The target was a DUF4476 domain-containing protein from Bacteroidota.

Target sequence: MRNLSIYFLLIFTLLSCKENVINGIEIGQDLYVGQSLEQNRKLSELITRMLNKESDAFTELTEFWCGGGAGCYDLGYVLTQIIYRIGEDDFAKILREIPKSKQNEIEGLIAVGLEYGDNDFDGKMDDKRMETEFPKLTEILNK

Starting antibody Fv, with VH and VL each numbered sequentially: VH: QITLKESGPTLVKPTQTLTLTCTFSGFSREPNFIMDSWIRQPPGKALEWLALISFGGQIENNPSLKSRLTVTKDTSKNQVVLTMTNMDPVDTATYYCARWDILKQRQYWGQGTLVTVSS VL: DIQMTQSPSSLSTSVGDRVTITCRASQGISFFLAWYQQKPGKAPKLLIYEAKKLQSGVASRFSGSGSGTDFTFTISSLQPEDVATYFCQQLYSTPYTFGQGTKLEIK

Modelled complex:
């Protein structure tokens, strides 16, 4: 079938290029620039699984190497975007399934994503707080 | 309280392998978003970053050291180990371990250990 | 590797004076720059992270500014306990290189 060459080119193009937006989730420039192609693909897979509400993916996010600097703040931004997308109620169910020790890391990611991310897309850091934006999550994490 | 302590030999002969251990006290056994680094400082000279290992096991080495470095982590002992092969007198330095808690914006440094490389 | 160039290499000034130390990166590092104080025989102590953010417990006379390639560290009014060597470090990409240091002394 002549279409095999088209599929091969599409696959090759995807394999040779990093993506900075996956299903509407922005990776953030500092994280994106520092990623290898392999790291970008792993994060893209995690984003897809988190959007599908797979609880294991959120635990795996807490172990994802983010470059030691503002790239890790951008990782928090990835998480806050996903929480806004799937909704606080559905994420609260996921959070209750996550071990307590990992909940602390999730809390840290949410905090930096709200403060340093651009969740209202105005080109500026949000400077938001979890107790205001996600009161249900705050209640769970304080227990 | 939170402490880091470097341990290992203080005198090494040229060509020998140096093994230094950093022992962490007062930390949780399963920290996330931690970067554990080795840094050295020759007497009277600038600091040189050597390597890191993250909680997730990501390792980065200073490429200028030509893969002489190996970093491993033993979470059961709360230890990070630096191995440096083919030591030379130019490697004489104070060696530090350090932990950066990225999300809490805190750094913890060991006191340092002077390693002298001479015949 | 990203080279970090500090200036001056040494500085001698009086208690109460304003101290300014600069650090230049060989390529853009955004705001991923840290400033350290090191006293003889001691490990470095983090003063400033992300170019301008003051570490908790650090005196407010210390400040940092800059982004991209040019960074400045300031002590607004020098105190006797500030005698030390000061280093910058980029945390943008590995290897996380340090500046050569600035030795600060009091006349």
């Amino acid at each position: 079938m002549r279409n095999l060459s088209i599929y091969f080119l599409l696959i090759f193009t995807l394999l040779s290029c990093k993506e900075n937006v996956i299903n509407g989730i922005e990776i953030g420039q500092d994280l994106y620039v520092g990623q290898s192609l392999e790291q970008n693909r792993k994060l893209s897979e995690l984003i897809t699984r988190m959007l599908n509400k797979e609880s294991d993916a959120f635990t795996e996010l807490t172990e994802f190497w983010c470059g030691g600097g503002a790239g890790c703040y951008d990782l928090g931004y990835v998480l806050t975007q996903i929480i806004y997308r799937i909704g606080e109620d559905d994420f609260a169910k996921i959070l209750r399934e996550i071990p307590k020790s990992k909940q602390n890391e999730i809390e840290g990611l949410i905090a930096v994503g709200l403060e340093y991310g651009d969740n209202d897309f105005d080109g500026k850091m949000d400077d938001k707080r979890m107790e205001t934006e996600f009161p249900k999550l705050t209640e769970i994490l304080n227990k | 309280q939170i402490t880091l302590k470097e341990s290992g030999p203080t005198l090494v002969k040229p060509t020998q392998t140096l093994t230094l251990t950093c022992t962490f006290s007062g930390f949780s056994r399963e920290p996330n978003f931690i970067m554990d680094s080795w840094i050295r400082q020759p007497p009277g000279k600038a600091l040189e970053w050597l390597a890191l290992i993250s909680f997730g096991g990501q390792i980065e080495n200073n490429p200028s050291l030509k893969s002489r470095l190996t970093v491993t982590k033993d979470t059961s002992k709360n230890q990070v180990v630096l191995t440096m092969t083919n030591m030379d007198p130019v490697d004489t330095a104070t060696y530090y371990c350090a932990r950066w808690d990225i999300l809490k914006q805190r750094q913890y440094w060991g006191q340092g250990t002077l390693v002298t490389v001479s015949s | 590797d990203i080279q970090m160039t500090q200036s001056p290499s040494s500085l001698s000034t009086s208690v109460g004076d304003r101290v300014t130390i600069t650090c230049r990166a060989s390529q853009g590092i955004s705001f991923f720059l840290a400033w350290y104080q090191q006293k003889p025989g001691k490990a470095p102590k983090l003063l400033i992270y992300e170019a301008k953010k003051l570490q908790s417990g650090v005196a407010s006379r210390f400040s940092g500014s800059g982004s991209g390639t040019d960074f400045t560290f300031t002590i607004s009014s020098l105190q006797p306990e500030d005698v030390a060597t000061y280093f910058c470090q980029q945390l943008y990409s590995t290897p996380y290189t340090f500046g050569q240091g600035t030795k600060l002394e009091i006349k």

All structures and binding outcomes here were predicted by computer rather than measured.

## Step 1: VH Gln58Arg

The predicted grip of the VH Gln58Arg variant on the target loosened. The glutamine, in CDR-H2, had rested against target Trp65, whereas with arginine the antibody could not be placed reliably. A longer, positively charged side chain probably suited this spot poorly.

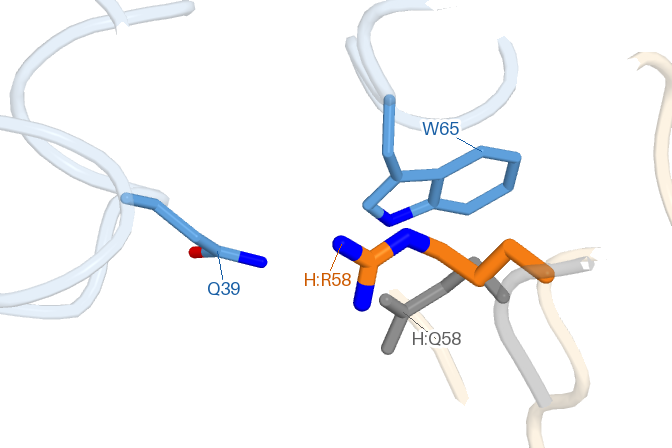
VH Gln58Arg, with the old side chain in gray, the new one in orange, and target Gln39 and Trp65 in blue. Only one of the repeated predictions is pictured each time, with dashes for its possible hydrogen bonds; only those that persist from model to model count as bonds in the text.

## Step 2: VL Phe32Tyr

Following VL Phe32Tyr, the antibody was predicted to bind more weakly. This CDR-L1 phenylalanine had lain against target Asp30, Gly69 and Ala70. The variant gave no dependable complex, perhaps because the added hydroxyl lacked room or a hydrogen-bond partner.

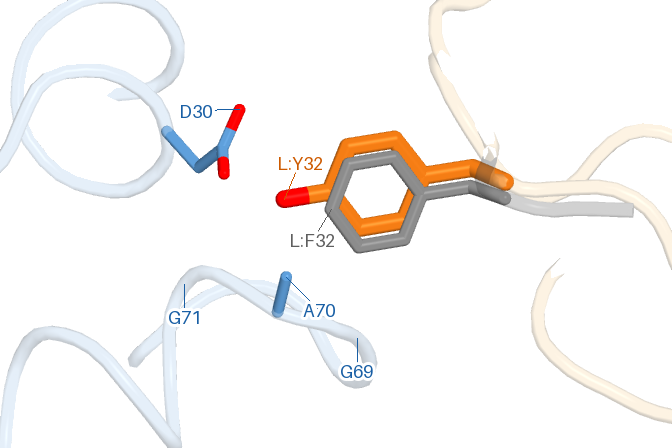
VL Phe32Tyr, overlaid on the earlier pose, with target Asp30, Gly69 and Ala70.

## Step 3: VH Asn32Pro

With VH Asn32Pro, the target was expected to be held more weakly. The CDR-H1 asparagine had only grazed target Thr62, Glu63 and Glu105, yet replacing it left the binding geometry uncertain. Proline restricts the backbone and lacks an amide hydrogen, so it may have disturbed the loop.

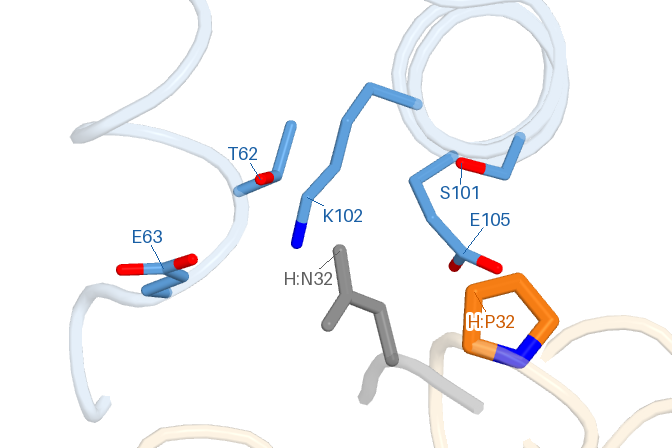
VH Asn32Pro, overlaid on the earlier pose, with target Thr62, Glu63 and Glu105.

## Step 4: VL Phe32Leu

VL Phe32Leu seemed to hurt predicted binding. Leucine kept the position hydrophobic, but no convincing arrangement emerged. Together with the tyrosine result, this suggested that the surface at target Asp30, Gly69 and Ala70 preferred a flat, nonpolar ring.

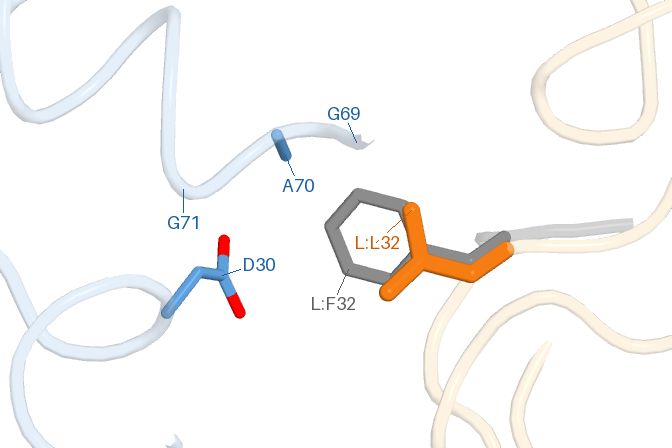
VL Phe32Leu, overlaid on the earlier pose, with target Asp30, Gly69 and Ala70.

## Step 5: VH Glu60Met

The modelled grip of the VH Glu60Met variant slackened. The CDR-H2 glutamate had merely brushed target Trp65, and the variant's placement was unreliable. So faint a contact did not explain the loss, and the starting design remained the running best.

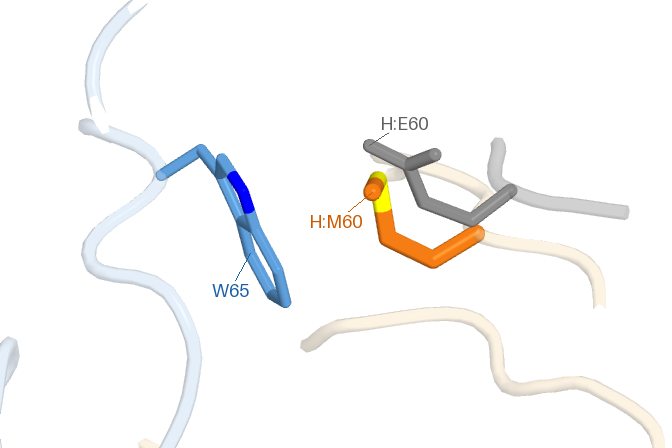
VH Glu60Met with target Trp65.

## Step 6: VH Gln58Glu

Following VH Gln58Glu, the antibody was predicted to bind far more strongly, and this variant became the running best. Glutamate leaned on target Trp65 as glutamine had. Elsewhere, VH Arg29 reached target Ser101, and VH Asn32 hydrogen-bonded to the backbone of target Thr62 and, through its own backbone, to target Glu105. VH Leu52 lost its contact with target Trp65. The new charge may have helped indirectly, by favoring a better seating of CDR-H1.

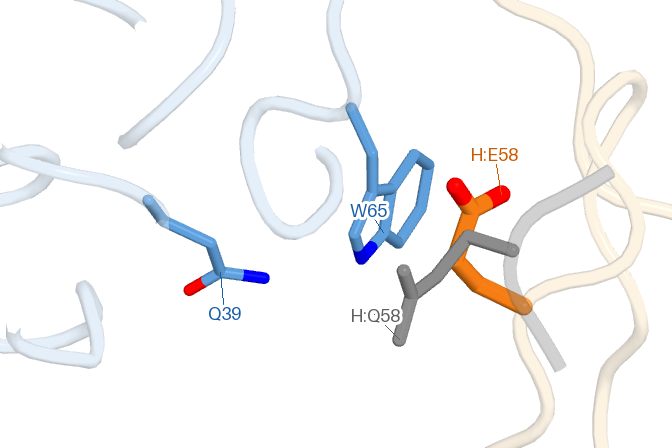
VH Gln58Glu with target Gln39 and Trp65.

## Step 7: VH Glu60Asp

With VH Glu60Asp, the target was expected to be held about equally tightly, and the substitution was not kept. The shorter side chain gave up the faint touch on target Trp65 and made no lasting contact. Given the methionine result, charge or polarity probably mattered more here than reach.

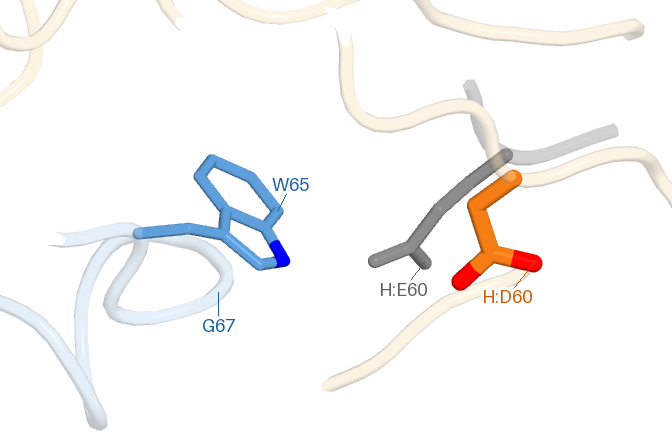
VH Glu60Asp with target Trp65 and Gly67.

## Step 8: VH Ile102Leu

VH Ile102Leu appeared to hurt computed binding badly. This CDR-H3 isoleucine had fitted against target Gly68 and Cys72, while leucine yielded no trustworthy complex. The two differ only in where they branch, so the site apparently demanded a particular shape as well as hydrophobicity.

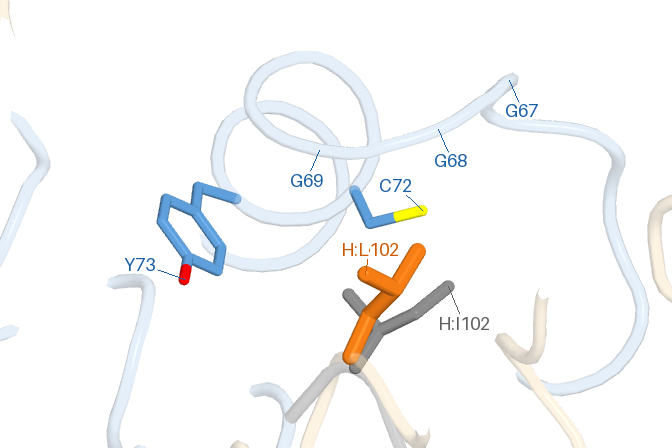
VH Ile102Leu with target Gly68 and Cys72.

## Step 9: VH Leu103His

The predicted grip of the VH Leu103His variant loosened greatly. The CDR-H3 leucine had nestled among target Tyr73, Gly108, Leu109 and Val112, and without it the binding mode was unresolved. A polar imidazole was probably a poor match for this largely nonpolar helical surface.

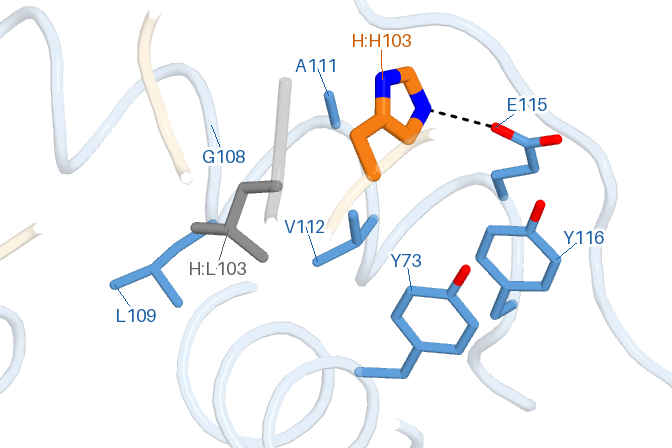
VH Leu103His with target Tyr73, Gly108, Leu109 and Val112.

## Step 10: VL Tyr96Phe

Following VL Tyr96Phe, modelled binding was far stronger, and the substitution joined VH Gln58Glu in the running best. The CDR-L3 tyrosine had only skimmed target Gly67, Gly68 and Gly69, but phenylalanine settled against the latter two. Removing the hydroxyl plausibly let the ring sit closer to this loop.

VH Asn32 gained a hydrogen bond to target Lys102, VH Leu52 returned to target Trp65, and the backbones of VL Tyr92 and target Ala70 formed a hydrogen bond. VL Phe32 lost contact with target Gly69.

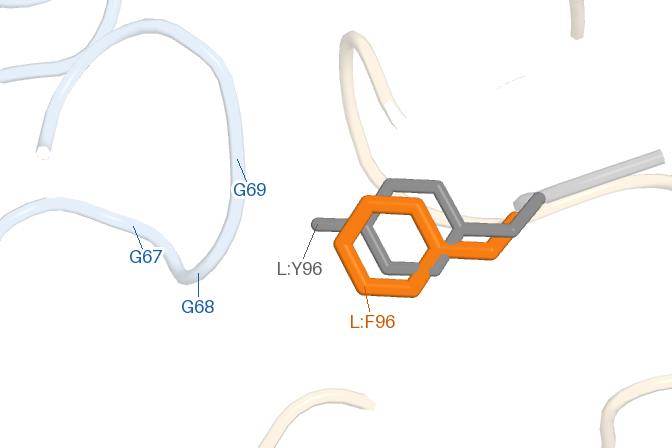
VL Tyr96Phe with target Gly67, Gly68 and Gly69.

## Step 11: VH Ile102His

With VH Ile102His, the target was expected to be held far more weakly. Histidine met target Tyr73 and Val112 instead of Gly68 and Cys72, and the antibody shifted. VH Phe33 left target Thr62 and Cys66, and VH Asn32 lost its bond to target Lys102. New contacts from VH Asn32 to target Asn104 and from VH Phe55 to target Thr62 apparently did not compensate. Isoleucine's shape again seemed important for seating the antibody.

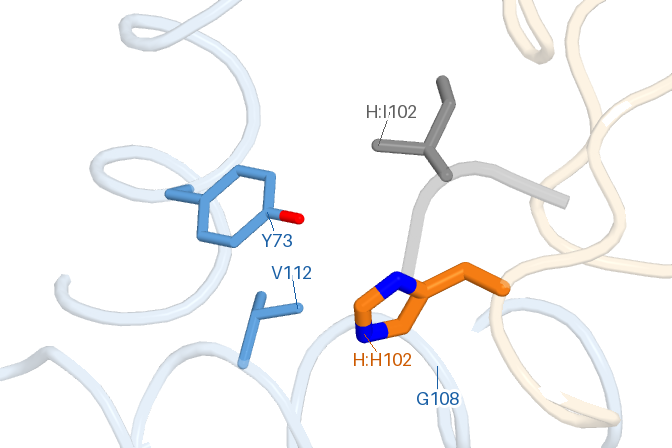
VH Ile102His, with the old binder overlaid on the new pose, beside target Tyr73, Gly108 and Val112.

## Step 12: VL Tyr92Lys

VL Tyr92Lys seemed neutral for predicted binding and was not carried forward. The CDR-L3 tyrosine had touched target Asp30 and Ala70 and hydrogen-bonded to the aspartate. Lysine kept the backbone bond to target Ala70 and formed a salt bridge with target Asp30, so one polar interaction may have stood in for another.

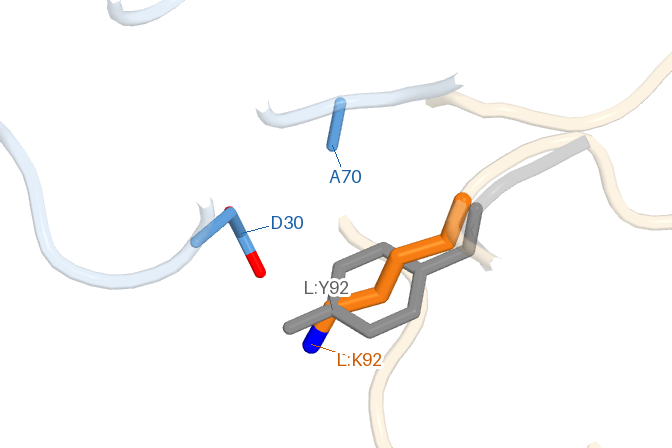
VL Tyr92Lys with target Asp30 and Ala70.

## Step 13: VH Ser54Arg

The computed grip of the VH Ser54Arg variant weakened sharply. The small CDR-H2 serine had sat directly against target Trp65, and arginine left the antibody without a well-defined position. There was probably too little room for a long, charged side chain.

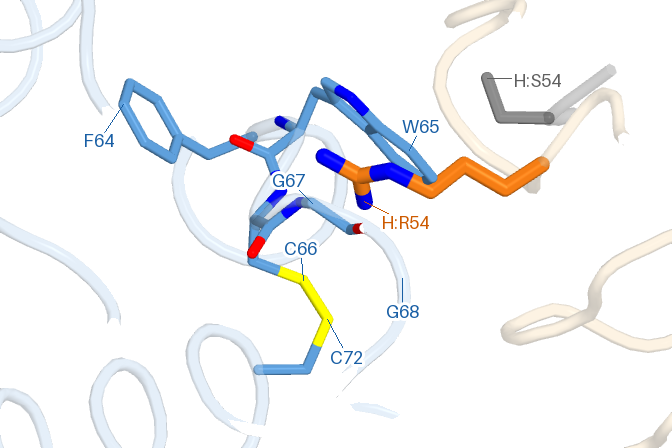
VH Ser54Arg, overlaid on the earlier pose, with target Phe64, Trp65 and Cys66.

## Step 14: VL Tyr92Leu

Following VL Tyr92Leu, the antibody was predicted to bind far more weakly. Leucine retained the packing and backbone bond with target Ala70 but offered nothing to target Asp30. VH Leu103 also parted from target Tyr73, although VL Lys53 no longer lay near the like charge of target Arg129. Since lysine had been tolerated, the missing polar partner for the aspartate was a likely cause.

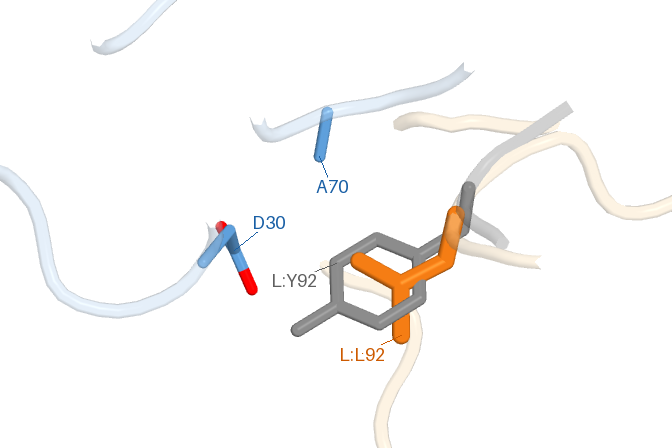
VL Tyr92Leu with target Asp30 and Ala70.

## Step 15: VH Glu58Arg

With VH Glu58Arg, the expected hold on the target was far weaker. Glutamate had lain against target Trp65, and arginine again produced no credible complex. The order of glutamate, then glutamine, then arginine suggested a preference for negative charge, though no salt bridge accounted for it.

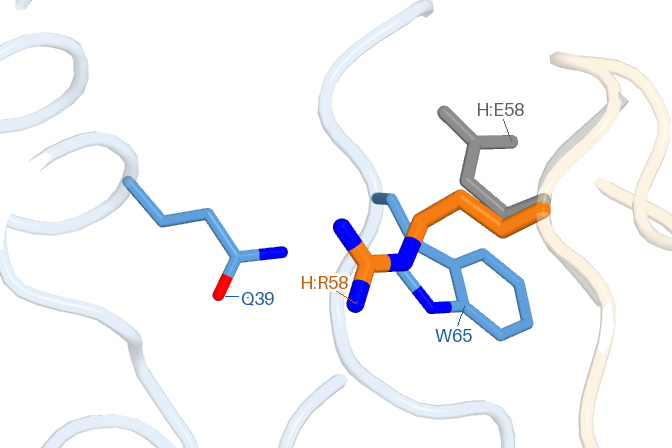
VH Glu58Arg, overlaid on the earlier pose, with target Gln39 and Trp65.

## Step 16: VH Trp100Arg

VH Trp100Arg seemed to help predicted binding and was added to the running best. The CDR-H3 tryptophan had made no consistent contact, whereas arginine hydrogen-bonded to the backbone of target Gly68. Its flexible side chain probably brought a donor within reach of the loop. VL Lys53 also ceased to sit near target Arg129, which may have eased repulsion.

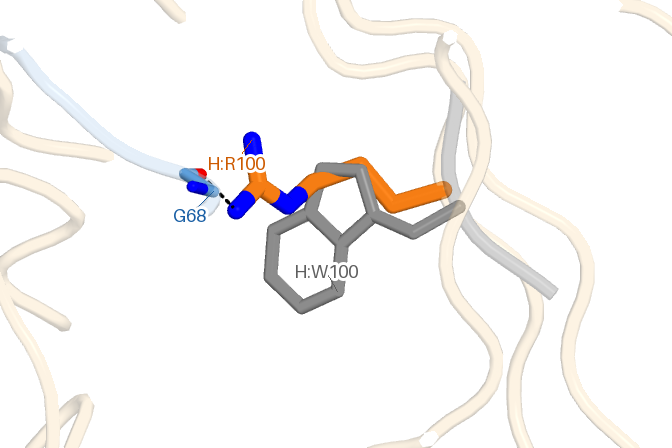
VH Trp100Arg with target Gly68.

## Step 17: VH Pro31Arg

The modelled grip of the VH Pro31Arg variant neither tightened nor loosened appreciably, so proline stayed. This CDR-H1 residue had lightly touched target Glu105, while arginine lay against target Asn104 and Glu105 and formed a salt bridge with the latter. The cost of desolvating the charges or freeing the loop may have offset those gains.

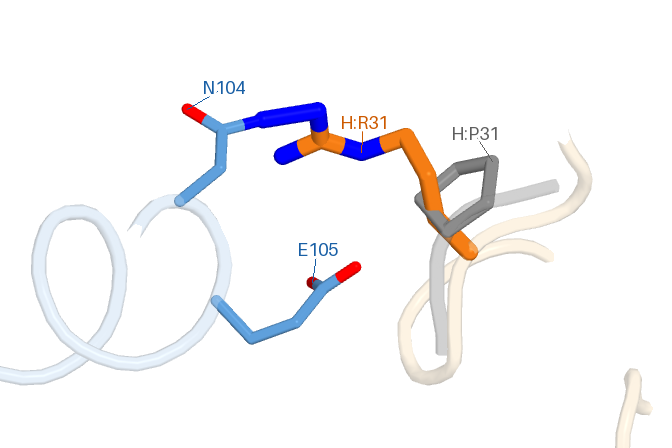
VH Pro31Arg with target Asn104 and Glu105.

## The overall best

The best design carried VH Gln58Glu, VH Trp100Arg and VL Tyr96Phe, and was predicted to bind far better than the start.

Final sequence: VH: QITLKESGPTLVKPTQTLTLTCTFSGFSREPNFIMDSWIRQPPGKALEWLALISFGGEIENNPSLKSRLTVTKDTSKNQVVLTMTNMDPVDTATYYCARRDILKQRQYWGQGTLVTVSS VL: DIQMTQSPSSLSTSVGDRVTITCRASQGISFFLAWYQQKPGKAPKLLIYEAKKLQSGVASRFSGSGSGTDFTFTISSLQPEDVATYFCQQLYSTPFTFGQGTKLEIK

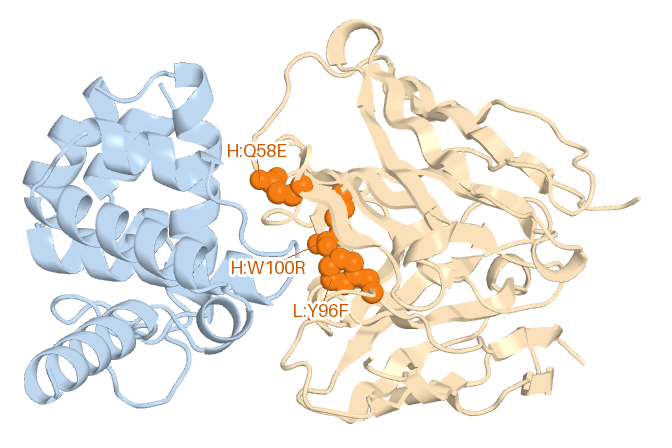
The final complex, with the target in pale blue, the antibody in pale orange and the substituted side chains as orange spheres.

## What the target wanted

The predictions favored closely fitted nonpolar side chains: isoleucine at VH 102 against target Gly68 and Cys72, leucine at VH 103 on the helical patch around target Val112, and phenylalanines at VL 32 and VL 96 along target Gly68 to Ala70. Beside target Trp65, they favored a small residue at VH 54 and glutamate at VH 58, with an acidic residue at VH 60. The preferred polar partners were arginine at VH 100 for the backbone of target Gly68, and tyrosine or lysine at VL 92 for target Asp30.

In the final model, VH Asn32 hydrogen-bonded to target Thr62, Lys102 and Glu105. VH Phe33 covered target Leu75 and Leu109, and VL Glu50 and Lys53 bonded to target Tyr116, although these last three antibody positions were never varied.

The predictions disfavored arginine at VH 54 or 58, proline at VH 32, histidine at VH 102 or 103, and leucine at VL 32 or 92. Even an extra hydroxyl at VL 32 or 96, or a shifted branch at VH 102, weakened modelled binding.